Here is the target, a bacterial cupin domain-containing protein: MSVFPDIVRRLPEAGLSIDGLTIHISHSDTHEVWFLHSEAPVDYPPHAHSAQWGIVLTGEIEITMQGKRRCFAKGDSYYLPEGVEHSVKMSAGYAEIIFVNEPDFLGRTAAASRAID

And here is our starting antibody Fv, with its heavy chain (HC) and light chain (LC) variable domains: VH: DVQLQESGPSLVKPSQTLSLTCSVTGDSIDNMVLSWIRKFPGNRLEYMGYVNDRDRTFYNPSLKSRISITRDTSKNQYYLDLNSVTTEDTATYYCANWDSDYWGQGTLVTVSA VL: DIVLTQSPATLSVTPGNSVSLSCRASQSVSISLHWYQQKSHESPRLLIKYAKTLASGIPSRFRGRGRGTRFRLSINSVETEDFGMYFCQQVLFLPLTFGGGTKLEIK

Co-folded model of the target and the binder:
Amino acid sequence: MSVFPDIVRRLPEAGLSIDGLTIHISHSDTHEVWFLHSEAPVDYPPHAHSAQWGIVLTGEIEITMQGKRRCFAKGDSYYLPEGVEHSVKMSAGYAEIIFVNEPDFLGRTAAASRAID
Amino acid sequence: DVQLQESGPSLVKPSQTLSLTCSVTGDSIDNMVLSWIRKFPGNRLEYMGYVNDRDRTFYNPSLKSRISITRDTSKNQYYLDLNSVTTEDTATYYCANWDSDYWGQGTLVTVSA
Amino acid sequence: DIVLTQSPATLSVTPGNSVSLSCRASQSVSISLHWYQQKSHESPRLLIKYAKTLASGIPSRFRGRGRGTRFRLSINSVETEDFGMYFCQQVLFLPLTFGGGTKLEIK
Repeated sequence: MSVFPDIVRRLPEAGLSIDGLTIHISHSDTHEVWFLHSEAPVDYPPHAHSAQWGIVLTGEIEITMQGKRRCFAKGDSYYLPEGVEHSVKMSAGYAEIIFVNEPDFLGRTAAASRAID
Repeated sequence: DVQLQESGPSLVKPSQTLSLTCSVTGDSIDNMVLSWIRKFPGNRLEYMGYVNDRDRTFYNPSLKSRISITRDTSKNQYYLDLNSVTTEDTATYYCANWDSDYWGQGTLVTVSA
Repeated sequence: DIVLTQSPATLSVTPGNSVSLSCRASQSVSISLHWYQQKSHESPRLLIKYAKTLASGIPSRFRGRGRGTRFRLSINSVETEDFGMYFCQQVLFLPLTFGGGTKLEIK
């Protein structure tokens, strides 16, 4: 059962190719808020992007950054600076809320079925 | 000094399985993430997928049920299998590490009756 | 899939002059764009990581810039060894995708 209420689940979804991973997106002029839920474990390879702050709602996430592993569980938060390469491993049933310091990121893509670009 | 080398048949008939090996020297693949990429005639590059250091895979949805990527750490090798090939699978096939700073030399595979 | 559009398709330049190559993404990829050079009968060679970071062993005449949907690769004072194909690749969203390439050729 998703930890997210109906108002969140009605938000546009990101078009990701990872089975069992769902991201609902609230878009603003300054940032995006991602509501992430994964039914299955996720093991995402190293990547970097805009700065991100996350808070864990259920399950666990392991973040490897600069060769160091850090684990976060329910109630924990973490910060990934822009441009710092990291990989992530999420437990099955994982959920978090993420603030990404970039407007027009996944939210533009999720709503972009109407966009010109 | 890490080196990657693709090997396998240069000619495959339609409907058969294309099977390639990527041999790695100079380091162990135990902690490596390895990608397969192909380049079609006309210079179009396609990312095919990866296998990581925990044997988790990603496959490009365009290849879906036709592709399998595996590894054998005791042989320090990665494998690509592509089922049910057609002439549209004719390409140069590369293996590359995730960081993309090591690429094999590539192997041309022609799919022809 | 994220479409990367490279322009121009072909760029003719006299050695010693400078050039700039363009890559445009169909949606934001933040800073997650790599640049490669590929010469005839060779494997791709990584030039630039994450929009602006020079890969190991790459001369400083190569420079990357951009973020989001618009990226450029500049080559200051092109040398004869620089002629060949140049590709951009977005490395944030799976499947990873490549641009169609720019051919850099002698004028």

Residues are numbered sequentially along each chain; binder residues carry HC or LC, and all others belong to the target. Every complex we discuss is modeled, and every binding outcome is a prediction from those models rather than a measurement.

The site centers on the stretch from D43 to S50, which runs from a strand into a loop. The heavy chain meets D43, P45, P46 and nearby K89. The light chain covers H47 through S50, the acidic E82, E85 and E102, and a hydrophobic patch formed by L16, F105 and L106.

Design 1 brings in HC R54E, HC R56K and LC S32N. Here's what they do to this binder: they raise its predicted affinity. HC R54 forms a salt bridge with D43 but sits against the positive K89. Glutamate reverses that arrangement, pairing with K89 while lying near the negative D43. HC K56 rests against D43, which the arginine only grazed, and LC N32 keeps serine's hydrogen bond to the A48 backbone. The pose also shifts: LC L92 moves from H49 to H47, and LC S30 lets go of S50. The new charge arrangement may suit this edge better, though no single edit can take the credit. All three carry forward in the running best.

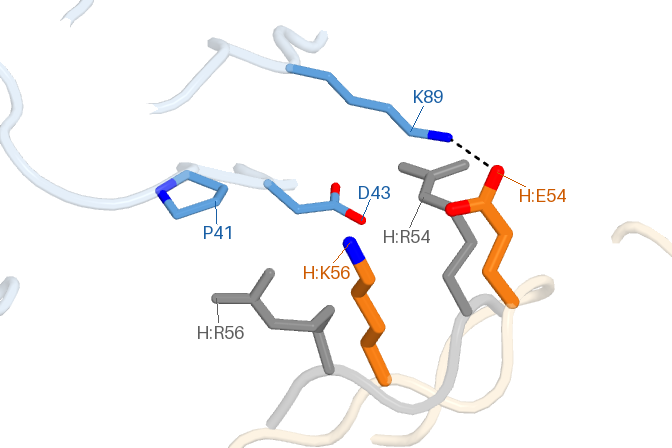
HC R54E and HC R56K beside P41, D43 and K89, with old side chains in gray, new ones in orange and target residues in blue. These views use one predicted model apiece and draw its polar contacts as dashes; the discussion ignores those that don't recur across predictions.

Design 2 makes HC Y50W and LC I31Y. It would seem, from the prediction, that they leave affinity far lower. In the running best, HC Y50 lies against P45 and LC I31 against A48. Both replacements are larger, and the model no longer settles on a reliable pose. Crowding is plausible, but we have no trustworthy new contacts to check. Both edits are dropped.

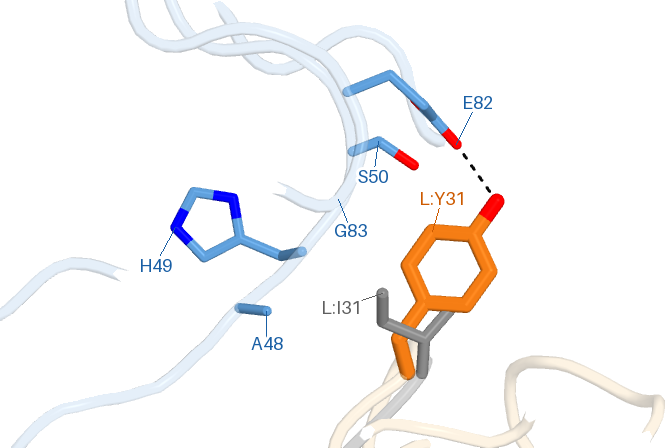
LC I31Y, shown with target residues A48, H49, S50, E82 and G83.

Design 3 combines LC S30F, LC Y50F and LC L94A. As modeled, this variant may well bind much less tightly than the running best. LC S30 touches H49 and F105 and hydrogen-bonds to E102. LC Y50 covers H47, A48 and E85, with a hydrogen bond to E85. Phenylalanine can make neither bond, and alanine shortens the side chain that reaches Y44 and P45. No dependable pose emerges, so we cannot rank these losses, and we keep none of the edits.

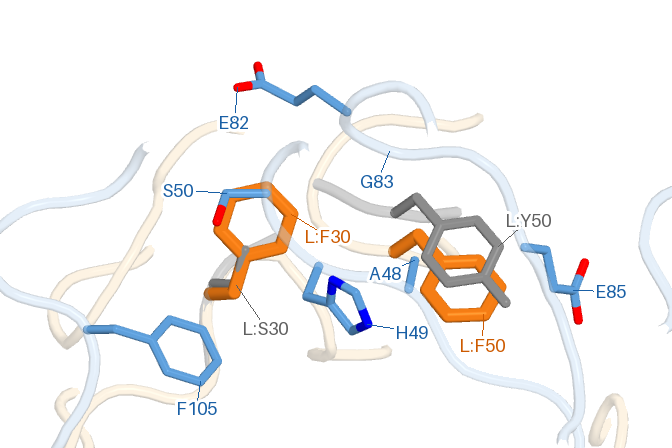
LC S30F and LC Y50F among A48, H49, S50, E85 and F105.

Design 4 pairs LC Y50S with LC F93Y. Here's what the pair does: it lowers predicted affinity sharply. Serine has a hydroxyl, but is probably too short to span the surface tyrosine covers. Meanwhile, LC F93 nestles against L16 and L106, where an added polar group may be unwelcome. The binder's placement becomes uncertain, and the running best stands.

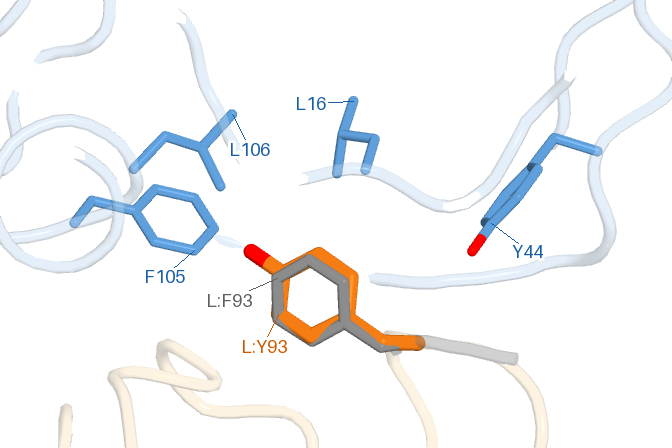
LC F93Y, laid onto the earlier design's pose, near L16, Y44, F105 and L106.

Design 5 introduces HC N52V, HC W98E and LC Y50R. These would seem to leave computed affinity far lower. Valine cannot reproduce the hydrogen bond from HC N52 to D43. HC W98 lies on P45 and P46 and hydrogen-bonds to the P46 backbone; aromatic rings pack well on proline, whereas glutamate offers a charge and little surface. Arginine could in principle pair with E85, but there is no credible pose to show it. We discard all three.

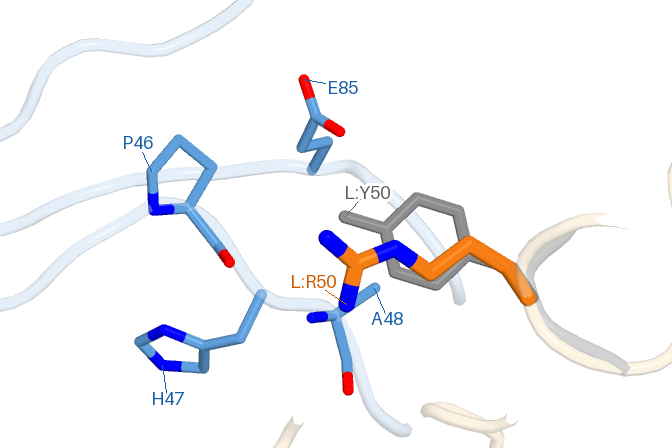
LC Y50R, laid onto the earlier design's pose, with P46, H47, A48 and E85.

Design 6 carries HC W98M, HC D99F and LC Y50F. The model suggests this variant may well bind far more weakly than the running best. Replacing HC D99 removes a negative charge near E85, which sounds helpful. But the other edits remove the groups that hydrogen-bond to P46 and E85, along with tryptophan's broad ring. The complex has no well-defined arrangement, so any benefit is hidden, and nothing carries forward.

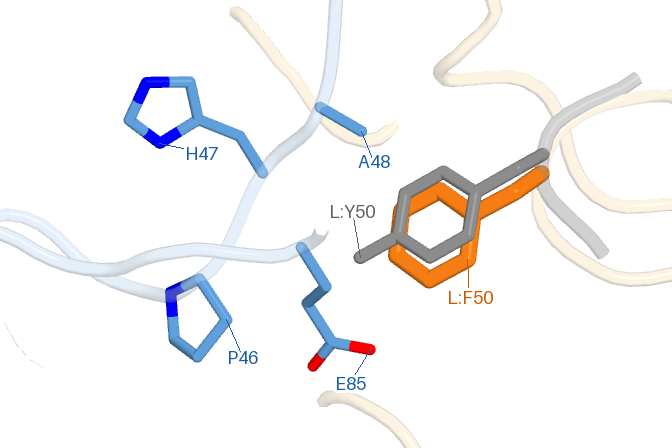
LC Y50F next to P46, H47, A48 and E85.

Design 7 makes HC W98M and LC Y50L. Here's what that does to the binder: predicted affinity falls steeply. Both side chains stay hydrophobic, but neither has a flat face or a hydrogen-bond donor to offer the stretch from P46 to A48 and neighboring E85. The model cannot place the binder with confidence, which suggests that greasiness alone is not enough. The running best stays.

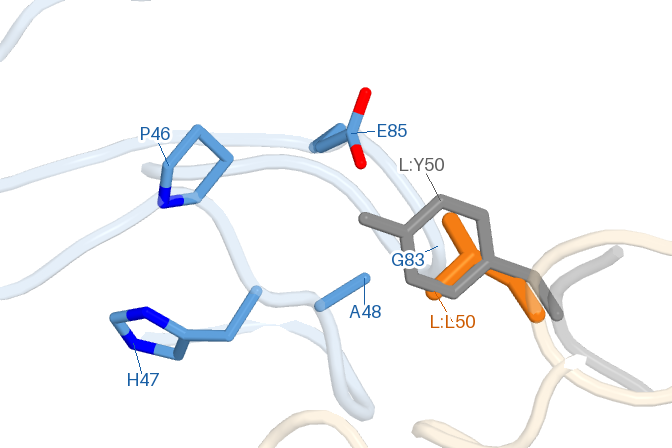
LC Y50L, shown with P46, H47, A48, G83 and E85.

Design 8 combines HC Y50I, LC Y50V and LC F93D. By prediction, they would seem to leave affinity much lower. Smaller branched side chains replace the rings over P45 and over H47 and A48, while aspartate brings a charge to the spot between L16 and L106. Any of these could be costly, and no reliable pose helps us separate them. All are set aside.

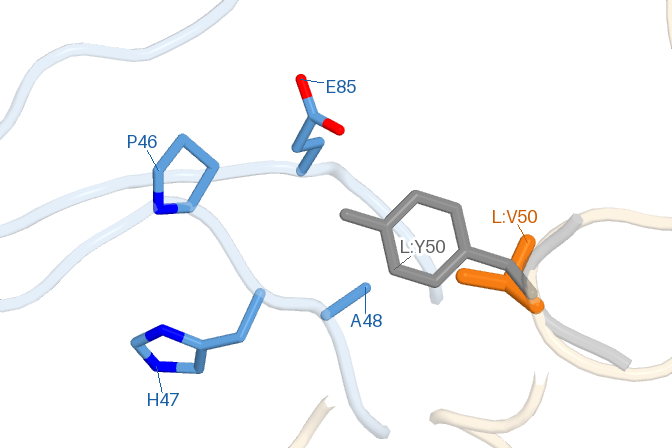
LC Y50V, laid onto the earlier design's pose, beside P46, H47, A48 and E85.

Design 9 has HC N52D, LC I31V and LC Y50I. This variant, as computed, may well bind much less tightly than the running best. Aspartate turns a hydrogen-bond partner of D43 into a like charge. Valine trims the side chain touching A48, and isoleucine gives up tyrosine's ring and its bond to E85. The pose is again unresolved, so these remain suspects only, and we keep none.

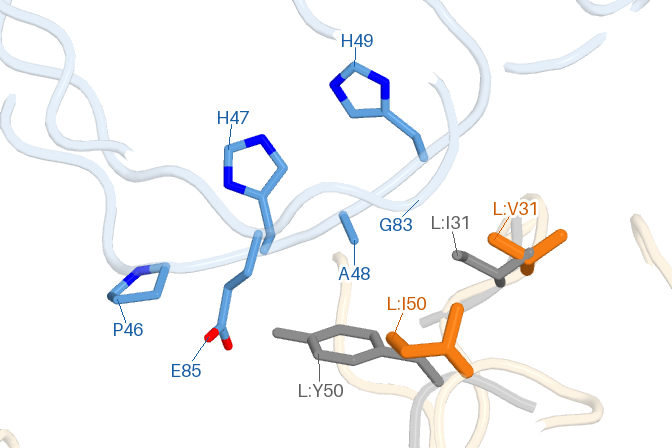
LC Y50I and LC I31V around H47, A48, H49 and E85.

Design 10 introduces HC V33W and LC V91I. Here's what these do: they raise predicted affinity. HC V33 makes no consistent contact, but tryptophan stretches along D43, Y44, P45 and P46. LC V91 only brushes P46, while the slightly longer isoleucine settles against H47. Around them, HC D53 gains a salt bridge with K89, HC K56 gains one with D43, and HC E54 leans on K89. Both edits appear to fill unused space, and together they give us the new running best.

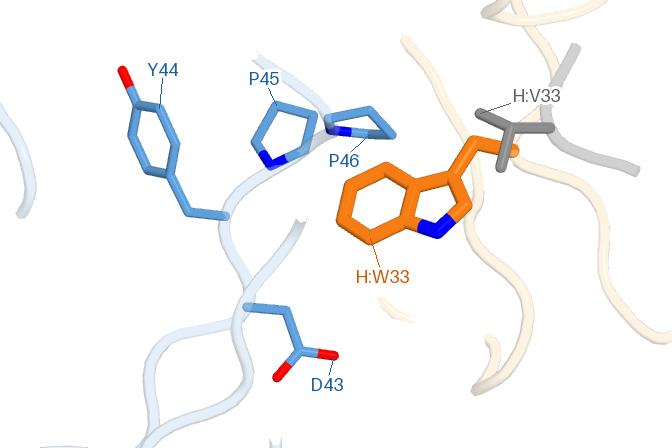
HC V33W alongside D43, Y44, P45 and P46.

Design 11 makes HC D99G and LC N32S. They would seem to leave predicted affinity lower. Glycine removes the like charge near E85, and the restored serine still bonds to the A48 backbone, so locally nothing looks harmed. Elsewhere, HC Y50 gains contact with P45 and LC I31 with H49, but HC W33 and HC N52 lose their hold on D43, and HC D53 loses K89. Perhaps glycine loosens its loop and the heavy chain shifts. Neither edit is kept.

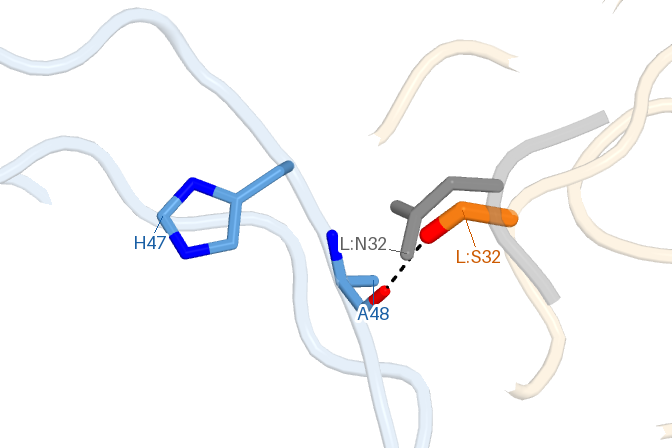
LC N32S beside H47 and A48.

Design 12 combines HC D30E, HC D53P and LC N32D. In the model, this variant may well bind less tightly than the running best. HC position 30 stays clear of the target either way. HC D53 forms salt bridges with R69 and K89, and proline gives them up, which is a likely cost. LC D32 keeps the A48 backbone bond and packs against H47 and A48, while LC I91 loses H47. Added packing on P45 and Y44 apparently does not compensate, and the running best holds.

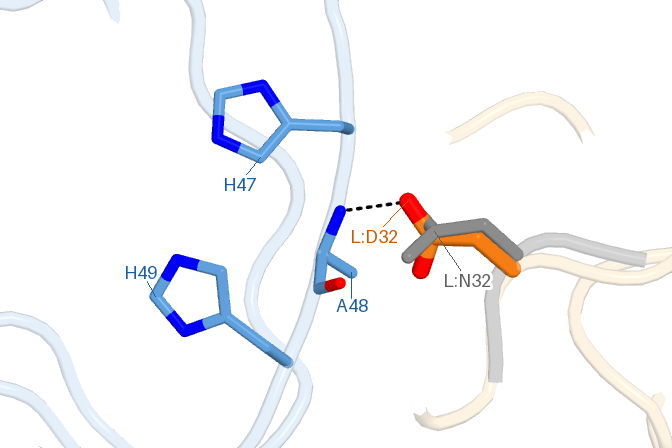
LC N32D with H47, A48 and H49.

Design 13 pairs HC M32Q with LC L96P. Here's what they do to this binder: predicted affinity goes up. Neither position touches the target steadily, before or after, so their own contacts do not explain it. What changes is nearby: HC Y50 packs against P45, and LC L94 against Y44 and P45. The edits may help position the loops, with proline restricting the backbone near LC L94, but that is an inference. Both join the running best.

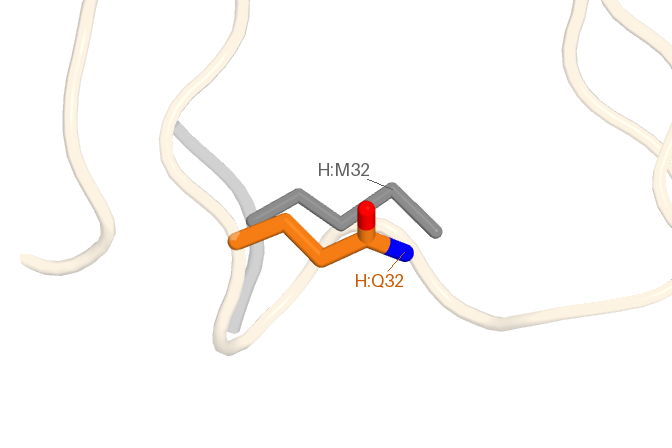
HC M32Q, with no target residue close enough to be drawn.

Design 14 makes HC W98M and LC Y50M. It would seem that they leave modeled affinity lower. This time we have a pose to read. HC M98 still lies on P45 and P46, and LC M50 still covers H47, A48 and E85, but the hydrogen bonds to P46 and E85 are gone. LC K49 picks up a salt bridge with E85 and LC N32 touches H47, while HC W33 loses P46. Methionine can evidently supply packing in this background, yet the aromatic donors seem to offer more. We drop both edits.

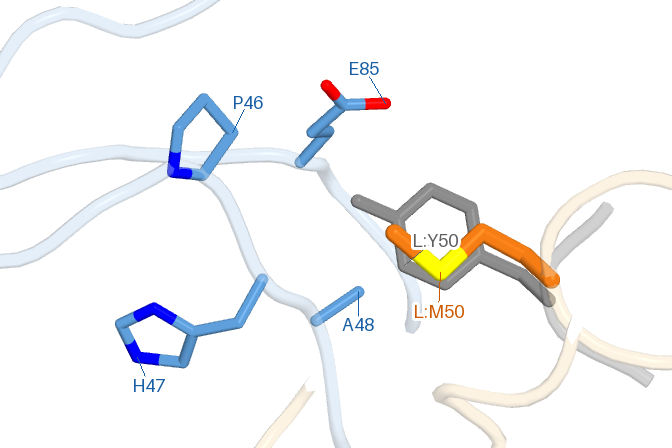
LC Y50M against P46, H47, A48 and E85.

Design 15 brings HC Y50R, HC E54D and LC N32D. The prediction is that this variant may well bind far less tightly than the running best. Arginine trades tyrosine's packing on P45 for a hydrogen bond to the D43 backbone. The shorter HC D54 keeps its salt bridge with K89 but no longer packs against it, and LC D32 retains the A48 bond with some added packing. Lost contact on the heavy-chain side may contribute, as may another negative charge facing this acidic region. None of the edits is retained.

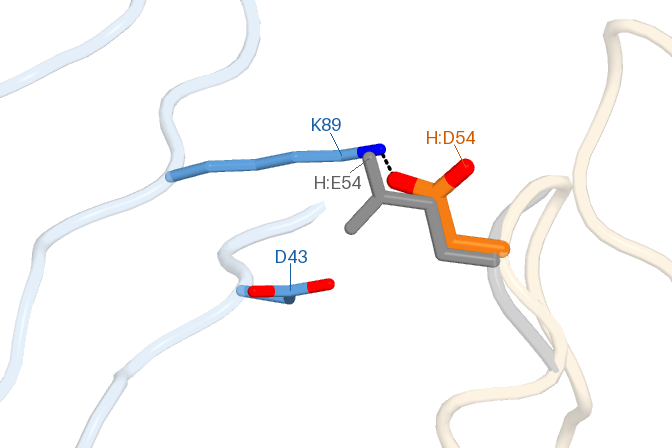
HC E54D near D43 and K89.

That leaves design 13 as the best overall, with a confidently modeled interface and predicted binding far better than the start. It carries HC M32Q, V33W, R54E and R56K, and LC S32N, V91I and L96P.

Here is its sequence: VH: DVQLQESGPSLVKPSQTLSLTCSVTGDSIDNQWLSWIRKFPGNRLEYMGYVNDEDKTFYNPSLKSRISITRDTSKNQYYLDLNSVTTEDTATYYCANWDSDYWGQGTLVTVSA VL: DIVLTQSPATLSVTPGNSVSLSCRASQSVSINLHWYQQKSHESPRLLIKYAKTLASGIPSRFRGRGRGTRFRLSINSVETEDFGMYFCQQILFLPPTFGGGTKLEIK

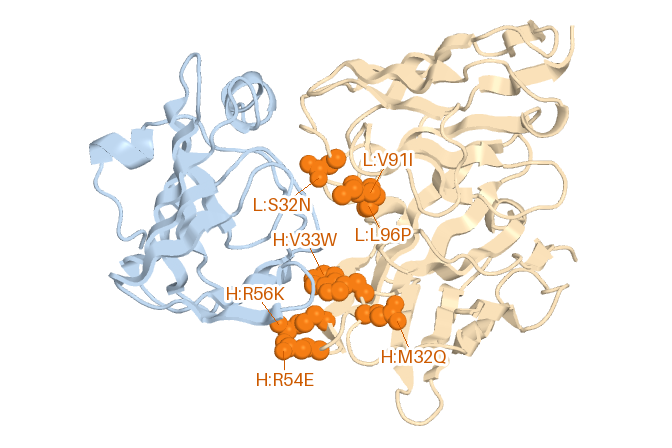
The whole final complex, with the target in pale blue, the binder in pale orange and side chains that differ from the start as orange spheres.

So what does this target want? Remembering that the edits came in groups, the predictions favor aromatic cover along D43 to A48: tryptophans at HC 33 and HC 98, and tyrosines at HC 50 and LC 50, with HC W98 and LC Y50 also supplying hydrogen bonds. They favor hydrophobic side chains at LC 91, LC 93 and LC 94, facing H47, the L16 and L106 patch, and Y44 and P45, respectively.

Around that core, they favor matched polar partners: HC D53 toward R69 and K89, HC E54 toward K89, HC N52 and HC K56 toward D43, and LC R67, never varied here, toward E82 and E102. Small polar residues at LC 30 and LC 32 serve E102 and the A48 backbone, and HC Q32 with LC P96 may help indirectly.

The predictions argue against replacing the central aromatics, adding bulk at LC 30 or LC 31, putting polar groups at LC 93 or aspartate at LC 32, and giving up the salt bridges from HC D53. New bulk fares best where a small side chain leaves nearby target surface uncovered.